# Side-chain requirements of an antibody Fv against a Thermobaculum terrenum acetyltransferase

The surface covered by the binder consisted of a helix bearing both aliphatic and basic side chains, a short stretch of a second helix, and neighbouring loops including the N-terminus. It belonged to a GCN5-related N-acetyltransferase from Thermobaculum terrenum, and the binder was an antibody Fv. All structures and binding outcomes were predicted by computer, not measured.

Target sequence: MPEEVRGEKVLLRPYREEDAPALWEAIEESRRDLEPWLPWVRSYDRPDVALEFVIRHKARWLLREDLTMGIFDPSTGRLLGGTGLHRIDWTTRKFEIGYWLRSSAQGKGYVTDAVRALTRTAFDLFDAARVEIRMDARNERSRRVPERLGFTHEATLRRNMRDGDGHLRDTHVYALIREEYERLPWRGSSAGTLPATS

Starting design: VH: EVQLVQSGAEVKKPGESLKISCKGSGYTFKYVLIGWVRQMPGKGLEWMGIIVIDISITRYSPSFQGQVTISADKSISTAYLQWSSLKASDTAMYYCARGDVLLRGFDFWGQGTLVTVSS VL: DIVMTQSPDSLAVSLGERATINCKSSQSLYFKADGKNLLAWYQQKPGQPPKLLIYWGSKRASGVPDRFSGSGSGTDFTLTISSLQAEDVAVYYCQQSLVPNPTFGQGTKVEIK

Folding the sequences together gives this model.
């Protein structure tokens, strides 16, 4: 297991228990921007929920069910947001990427950099066949991330789930399969540094 | 020294409840996996489920989901395996075993608890 | 579930001779992120709990004699006892730990011929 995943602008790593105050602060700062899209934000109603989350996700990592990571500024150590590999299917080798960004860190390409680095990890280290990104069809900011990275818009699932206010919403499904990943100019070192044909 | 000590042998009748225990000592219990394994008479090892003791997150084998309850009390470093209504087919040896985050297998095993269910 | 299949179901080997036990998984157990095959071998002597022999496909657990070795990768693994001793009479099990349902093989009984 990699302890760290490095992008050009960000450092991704699993949360430590001592990150819980920073996680709480980041959610509190960002509540207004996140709640319309992310139903779980409402459950962060007290500071100790952040520690419970960190502990739970360390256990889920041990069980290989979920890899939750913080997005950090490598120069300051500041928590910028969260990401992870979720709903992992080890038989199919299918991974789903989720992400959120602290309100004060928006507009600087941090999520795109984080998702690029995590996509490389899924394909190059975990032998992914498929990586998915899903979002509320109304969430244009989130949609731009897979678009910039060359993911295929495979579907819009109508009335797929309820949003945080209980209203039915549509869901965009973006995916990248291994063959497509291998042709991308930003793919990982194994694809960009392949040895001469033996 | 690492030890897993299980509760003693049980003789029960069909329909009775039972809770057996596995107490660990000699190591830190943070993020440690305790697994339960059934061995029916003359048969091989069957994985039943696991628990992460310090936060009581469980995962069951599909064959055992809904058949038993796995739980823990981290204040006394103890995991439990529980039946609400025993069947004769539950007659078996039951082992607990410790695993770790580096997936180095289950390196310490309890002595086993023989459960006999007969009329 | 990942199915683990051992062969043979039993074998008889003369003292001092080589014993070979095979284990095949229904999917690769190689975990590229750690560079490890997530496969373990256990020994269960009559009347005793299982004992870990080999983990990560080929690494001997602490205190295990060097006559025990594990080899193979991906889906095909082998436990070898280079010179069988009387105390090696046991049932041997392989187990995968790639997924949180870490299933066992059916076991291989080893006896003295």
């Amino acid at each position: 297991m990699p302890e760290e995943v490095r992008g050009e602008k960000v450092l991704l790593r699993p949360y430590r228990e001592e990150d819980a105050p920073a996680l709480w602060e980041a959610i509190e700062e960002s509540r207004r921007d996140l709640e319309p899209w992310l139903p779980w934000v409402r459950s962060y109603d007290r500071p100790d929920v952040a520690l419970e989350f960190v502990i739970r996700h360390k256990a889920r990592w041990l069980l290989r069910e979920d890899l939750t990571m913080g997005i950090f500024d490598p120069s300051t150590g500041r928590l910028l947001g969260g990401t992870g590999l979720h709903r992992i299917d080890w038989t199919t080798r299918k991974f789903e990427i989720g992400y959120w960004l602290r309100s004060s860190a928006q507009g600087k390409g941090y999520v795109t950099d984080a998702v690029r680095a995590l996509t490389r990890t899924a394909f190059d280290l975990f032998d992914a066949a498929r990586v998915e990104i899903r979002m509320d069809a109304r969430n244009e900011r989130s949609r731009r991330v897979p678009e910039r990275l060359g993911f295929t818009h495979e579907a819009t699932l109508r009335r797929n789930m309820r949003d945080g206010d209980g209203h039915l919403r549509d869901t965009h499904v973006y995916a990248l399969i291994r063959e497509e990943y291998e042709r991308l100019p930003w793919r990982g070192s194994s694809a960009g540094t392949l040895p001469a044909t033996s | 020294e690492v030890q897993l000590v299980q509760s003693g042998a049980e003789v029960k009748k069909p329909g009775e409840s039972l809770k057996i225990s596995c107490k660990g000592s000699g190591y830190t219990f943070k993020y440690v996996l305790i697994g339960w394994v059934r061995q029916m008479p003359g048969k091989g090892l069957e994985w039943m489920g696991i628990i992460v003791i310090d936060i009581s997150i469980t995962r069951y084998s599909p064959s055992f989901q809904g058949q038993v309850t796995i739980s823990a009390d981290k204040s006394i470093s103890t995991a439990y395996l529980q039946w609400s209504s025993l069947k004769a087919s539950d007659t078996a040896m039951y082992y607990c075993a410790r695993g770790d985050v580096l997936l180095r297998g289950f390196d310490f095993w309890g002595q086993g608890t023989l459960v006999t269910v007969s009329s | 579930d990942i199915v683990m299949t051992q062969s043979p179901d039993s074998l008889a080997v003369s003292l001092g001779e080589r014993a070979t036990i095979n284990c095949k998984s229904s999917q690769s157990l190689y975990f590229k992120a750690d560079g490890k095959n997530l496969l373990a071998w256990y020994q269960q002597k009559p009347g005793q709990p299982p004992k870990l022999l080999i983990y990560w496909g080929s690494k001997r657990a602490s205190g295990v004699p060097d006559r025990f070795s594990g080899s193979g990768s991906g889906t095909d693994f082998t436990l070898t006892i280079s010179s069988l001793q009387a105390e090696d009479v046991a049932v041997y099990y392989c187990q995968q730990s790639l997924v949180p349902n870490p299933t066992f093989g059916q076991g291989t009984k080893v006896e003295i011929k």

Residues were numbered sequentially along each chain, without an antibody numbering scheme. Each variant was built on and compared with the baseline, the best design up to that point.

## 1. Heavy-chain I55L

Heavy-chain I55, in CDR-H2, lay against target I55 and A59 on the main helix. I55L was predicted to render the binder less potent. The variant could not be placed reliably, so its contacts were unknown. Leucine has the same volume as isoleucine but branches farther from the backbone, which suggested that shape mattered here as well as hydrophobicity.

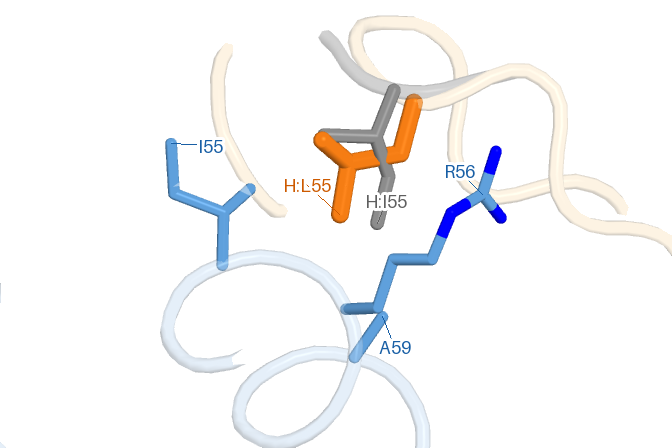
Heavy-chain I55L beside target I55, R56 and A59, with the old side chain in gray, the new one in orange and target residues in blue. Only one of the repeated predictions is pictured each time, with dashes for its possible hydrogen bonds; only those that persist from model to model count as bonds in the text.

## 2. Light-chain K32N

Light-chain K32, in CDR-L1, touched target D124, L125 and D127, forming a hydrogen bond to the D124 backbone and a salt bridge with D127. The expectation from modelling was that K32N would weaken binding. No dependable pose emerged. Asparagine is short and neutral, and probably could replace neither the charge nor the reach of lysine.

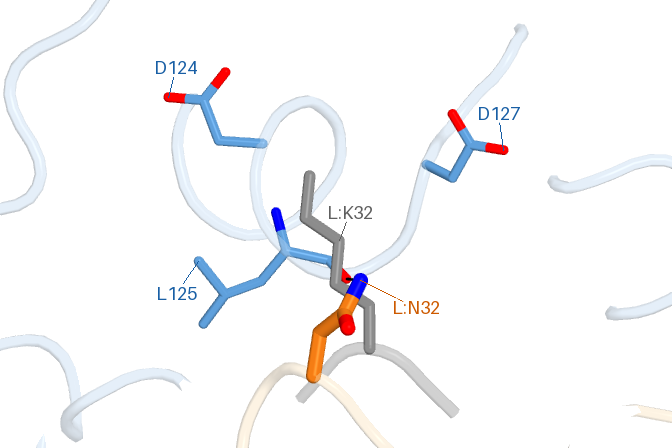
Light-chain K32N with target D124, L125 and D127.

## 3. Light-chain A33K

Light-chain A33, also in CDR-L1, rested on target L125 and F126 and shared a backbone-to-backbone hydrogen bond with L125. Following A33K, predicted binding was reduced. The binding geometry was uncertain, but a long, charged side chain plausibly fitted badly where two backbones met beside hydrophobic residues.

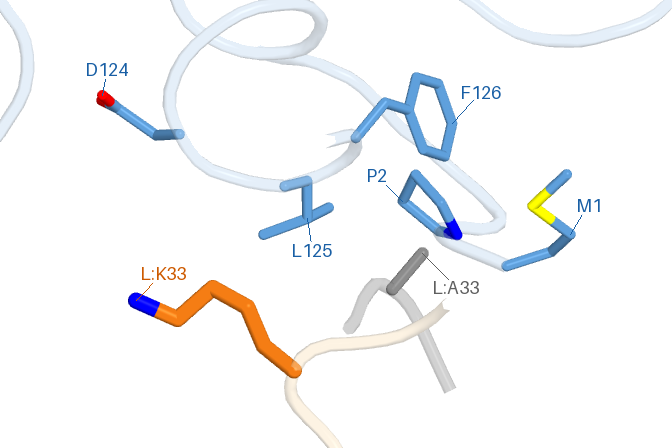
Light-chain A33K, laid onto the baseline pose, with target M1, P2, D124, L125 and F126.

## 4. Heavy-chain I50L

Heavy-chain I50, in CDR-H2, only grazed target L63. With I50L applied, computed binding stayed about flat, and the baseline was kept. The leucine packed against L63, while contacts appeared between heavy-chain Y31 and target I55, light-chain D34 and target M1, and light-chain V99 and target W90. Either aliphatic isomer seemed acceptable, and the extra contacts brought no clear benefit.

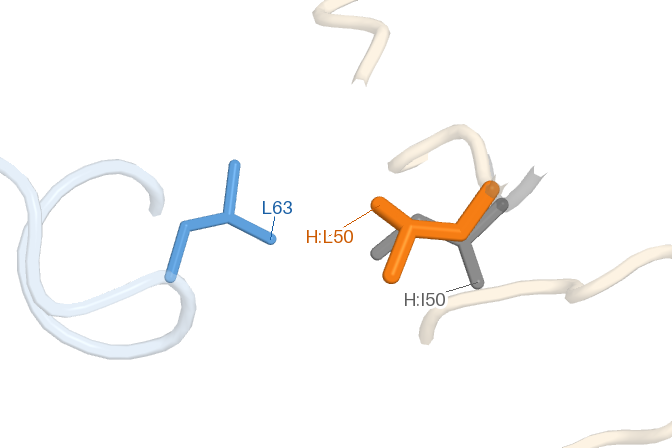
Heavy-chain I50L with target L63.

## 5. Light-chain S28V

Light-chain S28, in CDR-L1, had no consistent contact with the target. In summary, S28V was a predicted setback. The complex was not modelled with confidence, and the contacts offered no explanation. A branched, nonpolar residue may have disturbed the conformation of the loop.

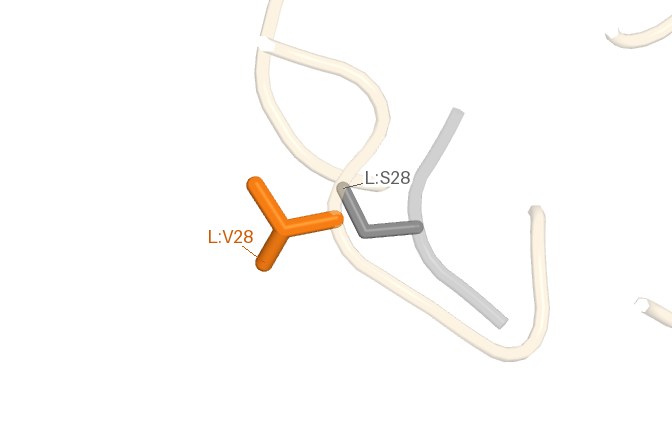
Light-chain S28V, with no target residue near enough to be drawn.

## 6. Light-chain F31Y

Light-chain F31, in CDR-L1, sat among target M1, R64, W90 and F126. Computational scoring placed F31Y below the baseline, and yielded no trustworthy pose. The added hydroxyl may have needed more room, or a more polar setting, than this largely hydrophobic site provided.

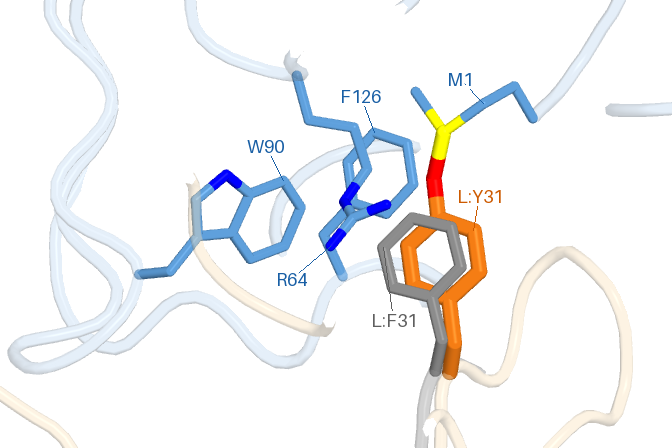
Light-chain F31Y with target M1, R64, W90 and F126.

## 7. Light-chain L98N

Light-chain L98, in CDR-L3, made only marginal contact with target R64 and R93. L98N rendered the binder less potent in the prediction. Its placement was unresolved, and such faint contacts did little to explain the loss. Leucine may have supported the loop or supplied nonpolar surface that an amide could not.

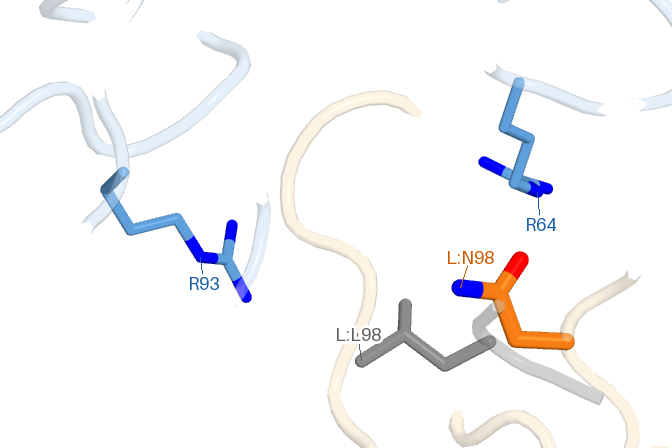
Light-chain L98N, laid onto the baseline pose, with target R64 and R93.

## 8. Light-chain A33T

A33T placed threonine where light-chain A33 touched target L125 and F126 and bonded to the L125 backbone. The modelling suggested that this edit would weaken binding, again without a reliable pose. Since both lysine and the much smaller threonine fared worse, the site probably had little tolerance for added bulk or polarity.

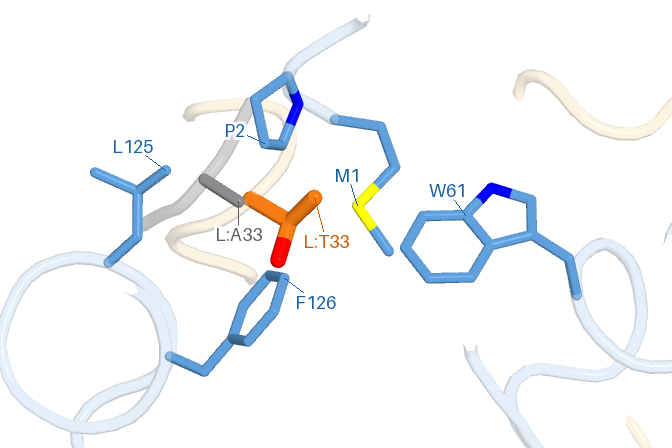
Light-chain A33T, laid onto the baseline pose, with target M1, P2, W61, L125 and F126.

## 9. Light-chain F31I

F31I put an aliphatic side chain in place of the light-chain ring that contacted target M1, R64, W90 and F126. Following this edit, predicted binding was enhanced, and the variant became the baseline.

Of those partners, isoleucine kept only F126. However, light-chain L98 now met target W90, and heavy-chain R59 met target L63. Light-chain K32 gave up its contacts with target D124 and gained a backbone-to-backbone hydrogen bond with L125. Together with the tyrosine result, this suggested that a smaller hydrophobic residue let the surrounding loops settle more favorably.

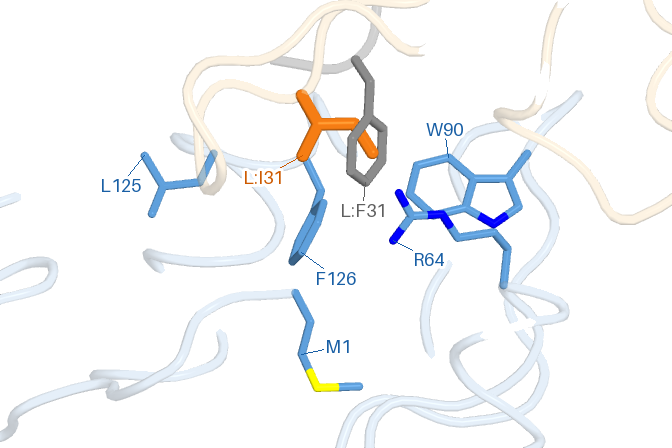
Light-chain F31I with target M1, R64, W90, L125 and F126.

## 10. Heavy-chain Y31W

Heavy-chain Y31, in CDR-H1, hydrogen-bonded to target E17 and leaned on target K58. When Y31W was applied, computed binding remained roughly level, so the edit was not carried forward. Tryptophan lacked the hydrogen bond but covered target I55, K58 and A59. Heavy-chain I57 also gained contact with target R56, and heavy-chain R59 packed against target E65. Broader packing may have offset the lost polar interaction.

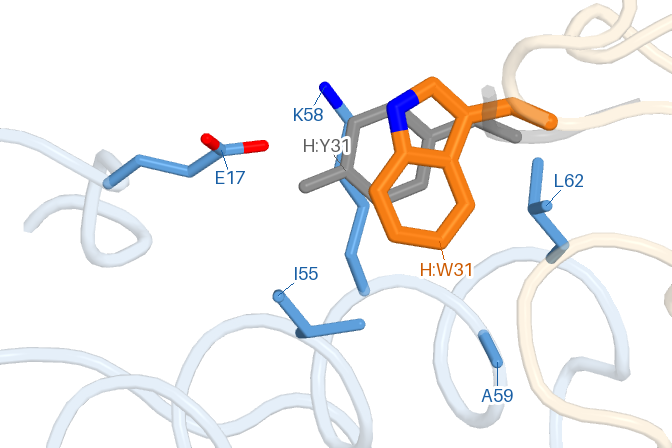
Heavy-chain Y31W with target E17, I55, K58, A59 and L62.

## 11. Heavy-chain D54Q

Heavy-chain D54, in CDR-H2, scarcely reached target I55. D54Q amounted to a predicted improvement and joined light-chain F31I in the baseline. Glutamine packed against target I55, and the backbone of light-chain L98 gained a hydrogen bond to target R64. A longer, neutral side chain was probably a better neighbour for isoleucine than a carboxylate, which is costly to strip of water.

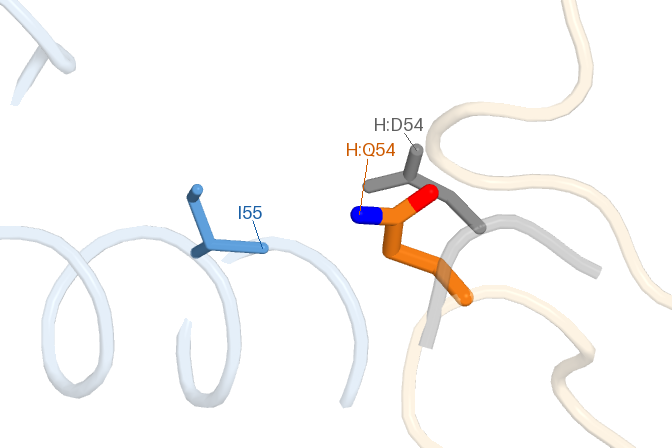
Heavy-chain D54Q with target I55.

## 12. Light-chain D34Y

Light-chain D34, in CDR-L1, formed a hydrogen bond to the backbone of target M1. Computational scoring placed D34Y above the baseline, and the edit was carried forward.

Tyrosine exchanged that bond for packing against target M1, R64 and F126, all former partners of light-chain F31. The ring may thus have covered that surface from a more suitable position. Contacts also formed along the main helix, where heavy-chain K30, Q54 and I55 met target I55, A59 and R60, respectively.

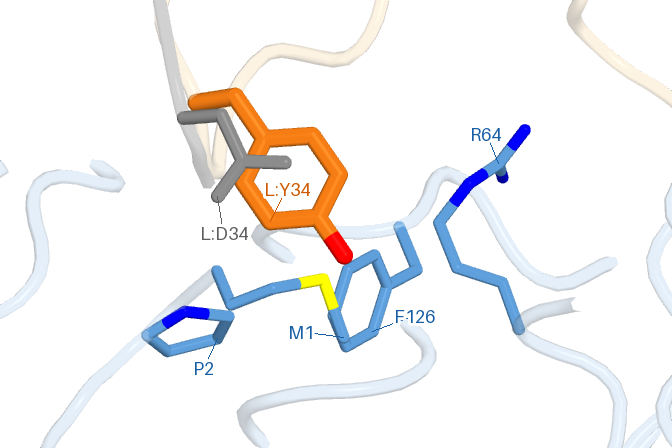
Light-chain D34Y with target M1, P2, R64 and F126.

## 13. Light-chain I31F

Light-chain I31 by then lay against target W90 and F126, and I31F restored the original ring. The edit was predicted to render the binder far less potent, and the baseline was retained.

Phenylalanine touched target M1 and F126 but not W90. Heavy-chain K30, Y31 and I50 lost contact with target I55, A59 and L63, respectively. New contacts, from heavy-chain I55 to target I55 and from light-chain P100 to target R64 and W90, evidently did not compensate. The ring may have competed with light-chain Y34 for space and shifted the whole Fv, consistent with the earlier preference for a smaller residue.

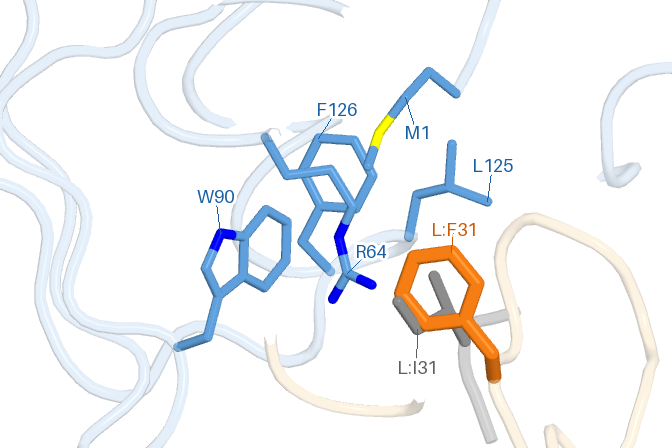
Light-chain I31F with target M1, R64, W90, L125 and F126.

## 14. Heavy-chain I55L

I55L was applied to the updated baseline, in which heavy-chain I55 contacted target R56, A59 and R60. The modelling indicated that it would weaken binding greatly, and it was not adopted.

Leucine lay on target I55 and A59, having left both arginines. Heavy-chain K30 and Q54 lost target I55, and heavy-chain Y31 lost target A59, although heavy-chain R59 gained packing on target E65 and the light-chain S28 backbone bonded to target R93. Leucine had fared worse in both backgrounds, suggesting that the branching of isoleucine helped seat CDR-H2 on the helix.

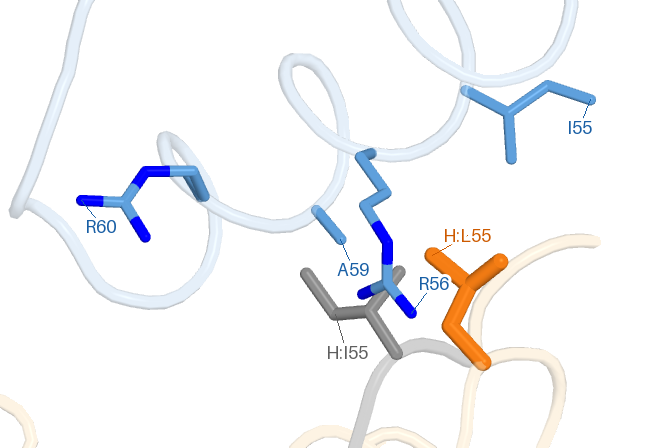
Heavy-chain I55L with target I55, R56, A59 and R60.

## The resulting design

The best design was variant 12, which carried heavy-chain D54Q and light-chain F31I + D34Y. Its predicted binding was far better than that of the starting design, and its interface was modelled with confidence.

Final design: VH: EVQLVQSGAEVKKPGESLKISCKGSGYTFKYVLIGWVRQMPGKGLEWMGIIVIQISITRYSPSFQGQVTISADKSISTAYLQWSSLKASDTAMYYCARGDVLLRGFDFWGQGTLVTVSS VL: DIVMTQSPDSLAVSLGERATINCKSSQSLYIKAYGKNLLAWYQQKPGQPPKLLIYWGSKRASGVPDRFSGSGSGTDFTLTISSLQAEDVAVYYCQQSLVPNPTFGQGTKVEIK

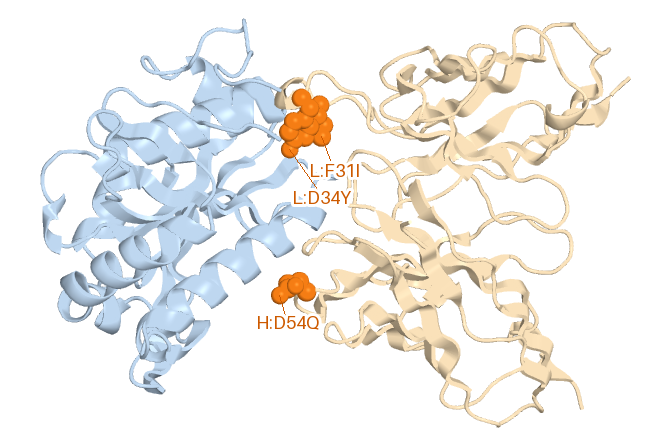
The whole final complex, with the target in pale blue, the binder in pale orange and the side chains that differ from the start as orange spheres.

## What the predictions favored on this target

Along the main helix, the predictions favored mostly nonpolar packing. Heavy-chain L33, I50, V52 and V101 covered target A59, L62 and L63, and heavy-chain position 54 did better with glutamine than aspartate. Heavy-chain position 55 preferred isoleucine, whereas position 50 also accepted leucine and position 31 accepted either tyrosine or tryptophan. Salt bridges from heavy-chain K30 to target E17 and heavy-chain R59 to target E65 flanked this patch. Target R64 formed hydrogen bonds with the backbones of heavy-chain L102 and light-chain S97 and L98.

Around target M1, W90, L125 and F126, the favored light-chain arrangement was a compact hydrophobic residue at 31, lysine at 32, alanine at 33, tyrosine at 34 and leucine at 98. The choices to avoid, by prediction, were leucine at heavy-chain 55 and, in the light chain, a phenyl or phenol ring at 31, larger polar residues at 33, asparagine at 32 or 98, and valine at 28.